Student: The target is the ribonuclease P protein component from Actinomycetota.

Target sequence: MIDSLRGRGDFQRLRAEGRRWSSGPVWCVYRSEPEPAPSRVAFAIGRSVGTAVVRNRIRRRMREILRQTSLPAGDFLFGISPAGCTLDAASLRHHVETVLDRCRGRKVS

Starting binder: EEDEEDLEEFLDEVNDEAARQLAAASSSSSSSALAAFFGGDEIFFILFLRAWDRQLPRYLARKAQQ

A model of the two together, with the target as the first chain:
Amino acid sequence: MIDSLRGRGDFQRLRAEGRRWSSGPVWCVYRSEPEPAPSRVAFAIGRSVGTAVVRNRIRRRMREILRQTSLPAGDFLFGISPAGCTLDAASLRHHVETVLDRCRGRKVS
Amino acid sequence: EEDEEDLEEFLDEVNDEAARQLAAASSSSSSSALAAFFGGDEIFFILFLRAWDRQLPRYLARKAQQ
């Protein structure tokens, strides 16, 4: 199970030390931790993305994708820009997987 | 416990600020050119990070008082 990112110091440290990656409207800020450490996740899917129904659906889909994926240890904040309100499930999965591949690889390509 | 809901409210507020700033930037002619040149997604991400920096101290203060 992926833990929720919720510590006050952890969130401050994520902003200060995290590196950022993006794929289309999907982005993340990621701060790695040495193994063994849990993967902790938070979501930034705000009102600009859509109605509460739309936002809850996107959060649910993103949680499902992340549970099916082996996350590296550390802290993540995932977000969706306003253009992401039109993403279908396949496109959302593609962008999330692309972002994760990039943060594991240390290289944007 | 309600930590996850408090975080979601904070992130919603950061998102709302970033969205307002993107909309204001897009309605200006020079800012519209920047959005077209850099892409709206990239500009939004930058604005989100700036809003995060501005709002994080207030969020931390609220959590400390609980």
């Amino acid at each position: 199970m992926i833990d929720s990112l919720r510590g006050r110091g952890d969130f401050q440290r994520l902003r200060a030390e995290g590196r950022r990656w993006s794929s289309g409207p999907v982005w993340c800020v990621y701060r790695s931790e040495p193994e063994p450490a849990p993967s902790r996740v938070a979501f930034a899917i705000g009102r600009s993305v859509g109605t509460a129904v739309v936002r809850n659906r996107i959060r649910r889909r993103m949680r499902e994708i992340l549970r099916q994926t082996s996350l590296p240890a550390g802290d993540f904040l995932f977000g969706i820009s306003p253009a992401g309100c039109t993403l279908d499930a396949a496109s959302l999965r593609h962008h999330v997987e692309t972002v994760l591949d990039r943060c594991r690889g240390r290289k944007v390509s | 416990e309600e930590d996850e809901e408090d975080l979601e409210e904070f992130l919603d507020e950061v998102n709302d600020e970033a969205a307002r700033q993107l909309a204001a930037a897009s309605s200006s002619s020079s800012s519209s050119a920047l959005a077209a040149f850099f892409g709206g997604d990239e500009i939004f991400f930058i604005l989100f990070l700036r809003a995060w920096d501005r709002q994080l101290p207030r969020y931390l203060a609220r959590k400390a008082q609980q």

Every structure and binding effect here is computed rather than measured.

The first trial edits the binder with E4L, A19Q and K63D. What happens?

Tutor: Beforehand, E4 has no stable contact, A19 grazes target S48, and K63 rests against target R8. The set is predicted to be harmless but no help, so the parent stays. Q19 meets target S48 and P82, while binder D63 and D6 form salt bridges with target R8. New contacts evidently need not improve a design.

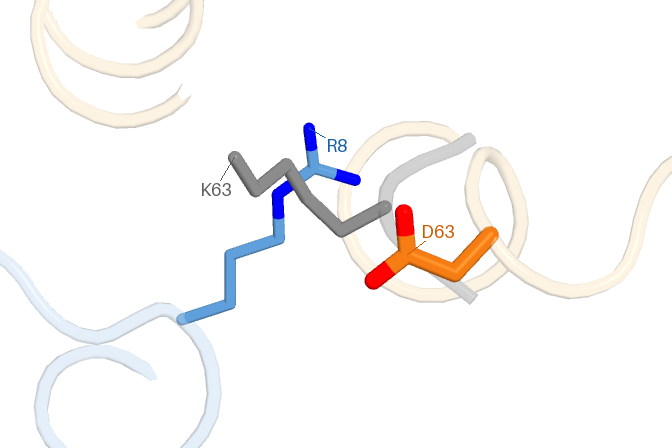
Binder K63D near target R8, with the old binder overlaid on the new pose, the old side chain gray, the new orange and target residues blue. Here and below, any dashes link polar atoms that lie close in one sampled model; the discussion ignores those that don't recur across predictions.

Student: What about D53S?

Tutor: Binder D53, in helix 3, forms a salt bridge with target R15. The variant comes out level in the prediction and is not kept. Serine hydrogen-bonds to the same arginine, so a polar partner may suffice there.

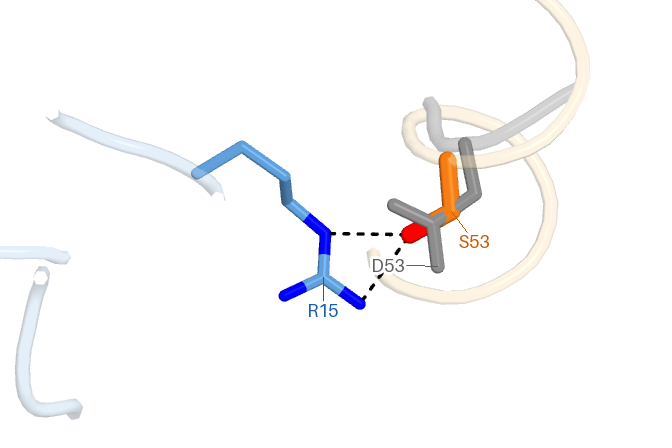
Binder D53S beside target R15.

Student: And N15H with L56M?

Tutor: Binder N15, in helix 1, touches target G46, and L56, in helix 3, touches target Q12. This pair is superior by the score and becomes the parent. H15 lies against target A44, I45 and G46 and hydrogen-bonds to the backbone of G46 and I80, while M56 adds target F11. Binder E8 and E42 also gain salt bridges to target R59 and R20, though a few other contacts fade. The histidine ring plausibly combines shape fit with polar anchoring, but neither edit is isolated.

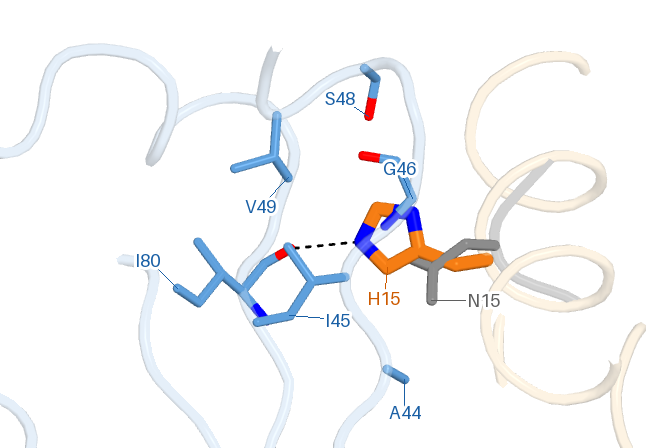
Binder N15H with target A44, I45, G46, S48, V49 and I80.

Student: How does K63M fare?

Tutor: In this parent's model, binder K63 has no lasting contact with the target. The prediction hardly moves, and the parent stands. Methionine finds no partner either, which suggests this helix end matters little.

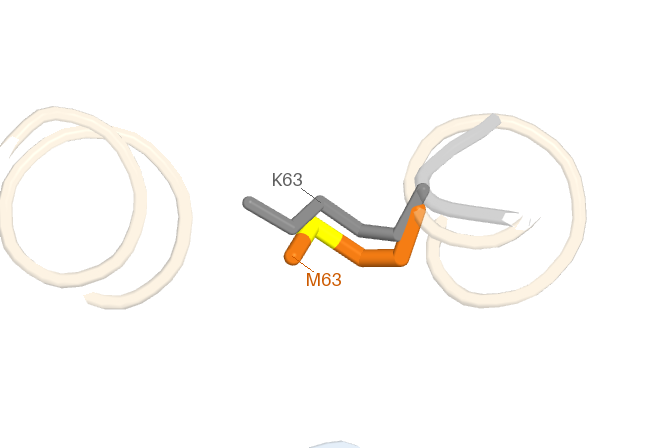
Binder K63M, with no target residue near enough to draw.

Student: What does D12E do?

Tutor: Binder D12, in helix 1, hydrogen-bonds to the backbone of target I45 and pairs with target R59. The edit is predicted to be helpful and is carried forward. E12 gives up the backbone bond but forms salt bridges with both target R55 and R59. The extra methylene probably brings the same negative charge within better reach of these arginines.

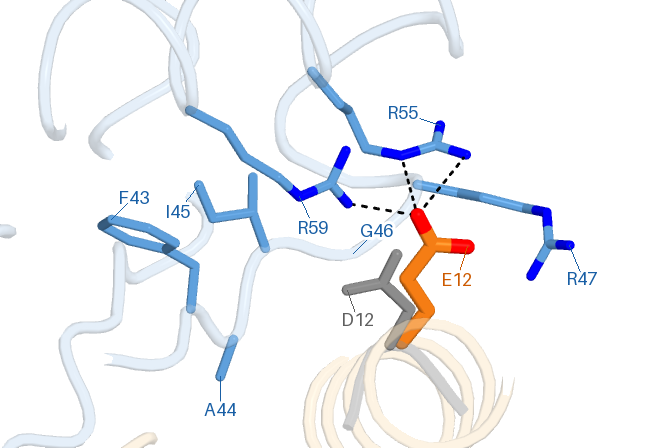
Binder D12E with target F43 through R47, R55 and R59.

Student: Suppose K63M is combined with E1D?

Tutor: Binder E1, at the chain's start, only brushes target R6, and K63 now leans on target R8. By the score it is a tie, so neither edit stays. D1 makes a salt bridge with target R6, and M63 keeps the R8 contact. An exposed ion pair at a mobile terminus may be worth little.

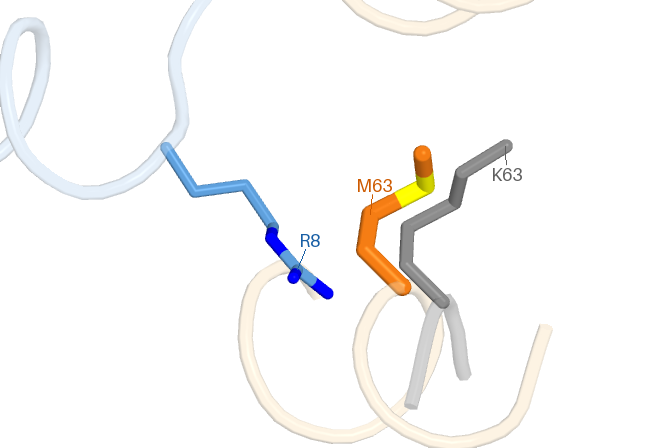
Binder K63M beside target R8.

Student: What comes of F10L, F48I and L49S?

Tutor: Binder F10 touches target F11, F48 sits on target W27, A44 and L77, and L49 lies along target R15. The variant comes out far behind in the prediction and is dropped. It has no reliable placement on the target, so new contacts cannot be read. Shrinking these hydrophobic side chains probably weakens the central fit, though the blame cannot be divided.

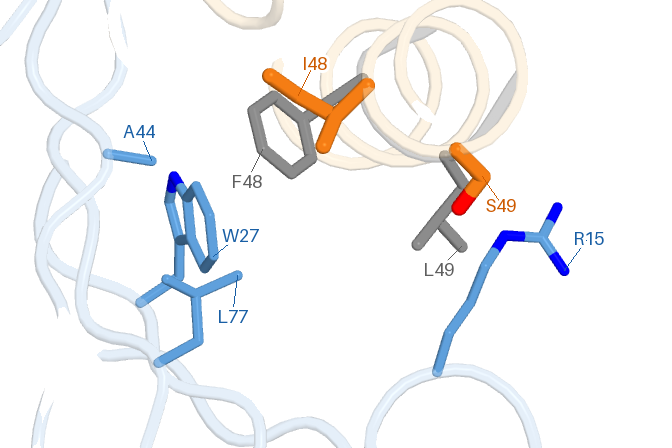
Binder F48I and L49S with target R15, W27, A44 and L77.

Student: How about L11V, F44L and F45A?

Tutor: Binder L11 nestles against target F11, A44 and L77. In helix 3, F44 covers target S81 and P82, and F45 covers target R20, W27 and V29. Together the edits are predicted to be very harmful, and the parent is retained. The model settles on no trustworthy arrangement. Each replacement is smaller, so lost nonpolar coverage is a reasonable explanation for the group.

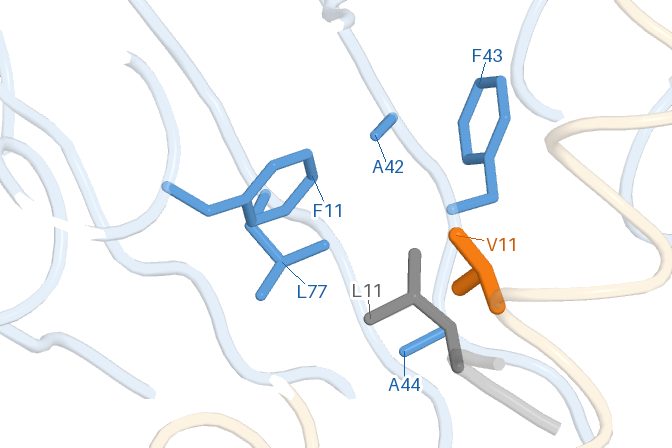
Binder L11V with target F11, A42, F43, A44 and L77.

Student: And D3Y, L22I and F48M?

Tutor: Binder D3 has no regular partner, L22 skims target P82, and F48 contacts target W27, A44 and L77. This design is far inferior by the score and is discarded. Y3 gains target R6 and I22 touches nothing consistently, while M48 keeps W27 but loses A44 and L77. A flexible chain may not fill the space of a flat ring. That makes F48M the leading suspect, though it never appears alone.

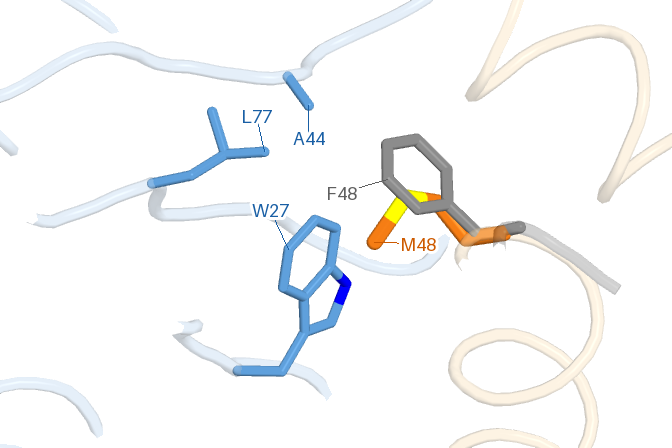
Binder F48M with target W27, A44 and L77.

Student: What happens with E8D and D41L?

Tutor: Binder E8 lies against target R59 in a salt bridge, and D41, early in helix 3, touches target P25 and S81. The prediction puts the pair far behind, so it is set aside. No dependable bound structure emerges. Aspartate might fall short of the arginine, or leucine might suit the loop-lined edge poorly. Both are conjectures.

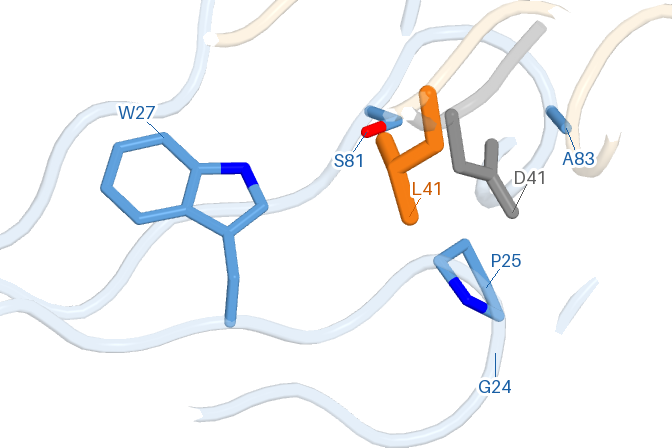
Binder D41L, overlaid on the earlier design's pose, with target G24, P25, W27, S81 and A83.

Student: What about E1Q, E8R and F10L?

Tutor: Binder E1 grazes target R6, E8 pairs with target R59, and F10 contacts target F11. The combination is predicted to be harmless, without earning a place. Q1 and L10 lack stable contacts, binder L7 picks up target R6, and binder R8 rests against target R59 despite their like charges. So the E8 salt bridge and the F10 ring both look dispensable. That shifts suspicion for the earlier F10L setback toward F48I and L49S.

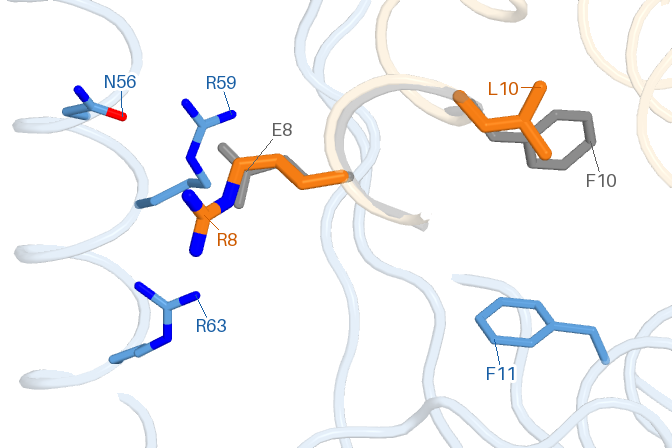
Binder E8R and F10L with target F11, N56, R59 and R63.

Student: How do E12D, S26A and Y59F turn out?

Tutor: Binder E12 bridges target R55 and R59, whereas S26 and Y59 have no firm hold on the target. The result is inferior by the score, and the parent remains. D12 only skims target I45, G46 and R59, A26 stays free, and F59 meets target R8. Binder E42 also loses its salt bridge to target R20. Since D12E alone is helpful, reversing it is the likeliest cause.

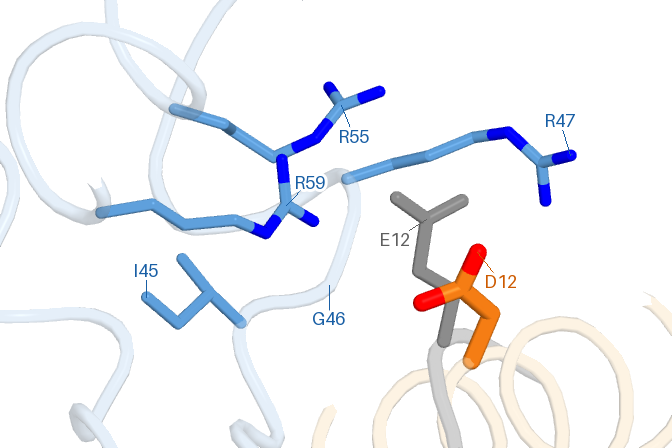
Binder E12D with target I45, G46, R47, R55 and R59.

Student: And E1D with A23R and S27G?

Tutor: Binder E1 has only its glancing contact with target R6, while A23 and S27, in helix 1, have no consistent partners. This variant comes out ahead in the prediction and becomes the parent. D1 still just grazes target R6, and R23 and G27 stay unengaged, so the contacts do not explain the gain.

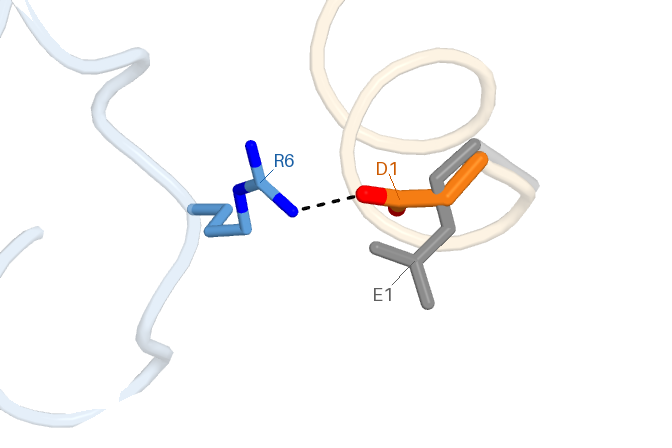
Binder E1D beside target R6.

Student: What do D3E and A51V do?

Tutor: Binder D3 lightly touches target R6, and A51, in helix 3, makes no sustained target contact. The pair is predicted to be harmful and is not adopted. E3 brushes target R6 and G7, V51 remains out of contact, and small contacts appear elsewhere. None of that accounts for the loss, although valine's weaker helix preference could contribute.

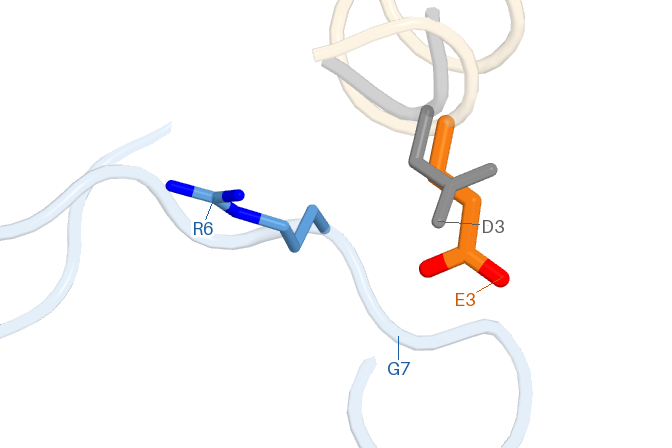
Binder D3E with target R6 and G7.

Student: How does E8Q compare?

Tutor: Binder E8 still rests on target R59 and pairs with its charge. By the score the variant is about even with the parent, which stays. Q8 keeps the contact without the salt bridge. With glutamate, glutamine and arginine all tolerated, length may matter more than charge. The earlier E8D and D41L loss could therefore reflect either the shorter side chain or the leucine.

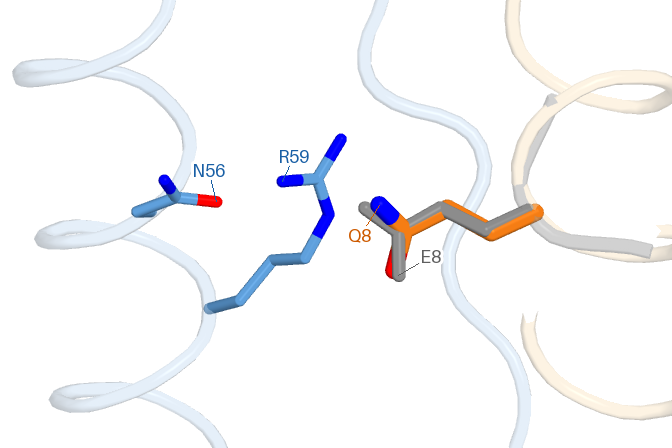
Binder E8Q with target N56 and R59.

Student: What about L11A with F44W?

Tutor: Binder L11 contacts target F11, A44 and L77, and F44 lies on target S81 and P82. This design falls far behind in the prediction and is rejected. A11 no longer reaches target L77, while W44 adds target W27 and neighboring contacts shift. A gap left by alanine would fit the earlier loss involving L11V, but crowding by tryptophan is also possible.

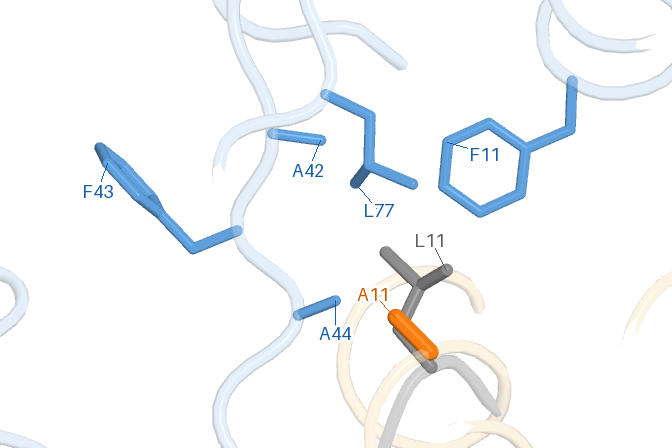
Binder L11A with target F11, A42, F43, A44 and L77.

Student: Which design is best overall?

Tutor: The one carrying N15H, L56M, D12E, E1D, A23R and S27G. It is far superior to the start by the score, and its predicted interface is confident.

Its sequence is: DEDEEDLEEFLEEVHDEAARQLRAASGSSSSSALAAFFGGDEIFFILFLRAWDRQMPRYLARKAQQ

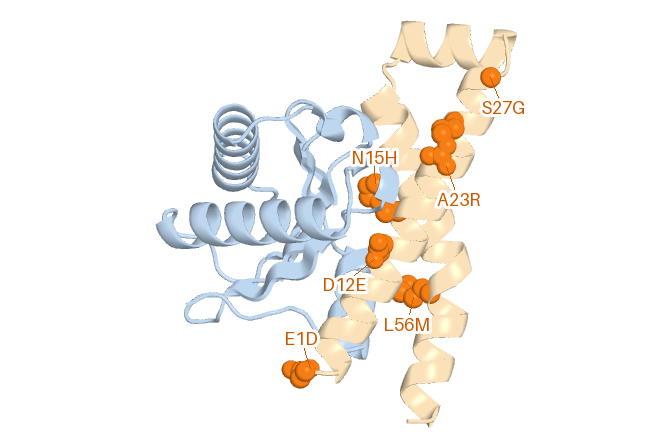
The final complex, with the target pale blue, the binder pale orange and side chains differing from the start as orange spheres.

Student: What does this target want from a binder?

Tutor: The predictions favor bulky hydrophobic side chains over the target's F11, W27, V29, A44 and L77. Binder L11, F45, F48 and W52 supply them, flanked by F44 and L49, although W52 is never varied. They also favor binder H15, hydrogen-bonded to the backbone of target G46 and I80, together with M56 against target F11 and R15.

Around that center, the clearest preference is glutamate at binder position 12, reaching target R55. Binder E4, D16 and E42 meet other target arginines but are not tested individually, while charge seems optional at positions 8, 53 and 63. The predictions argue against shrinking the central hydrophobic residues, replacing the F48 ring or shortening E12, and they suggest caution with a hydrophobic residue at binder position 41.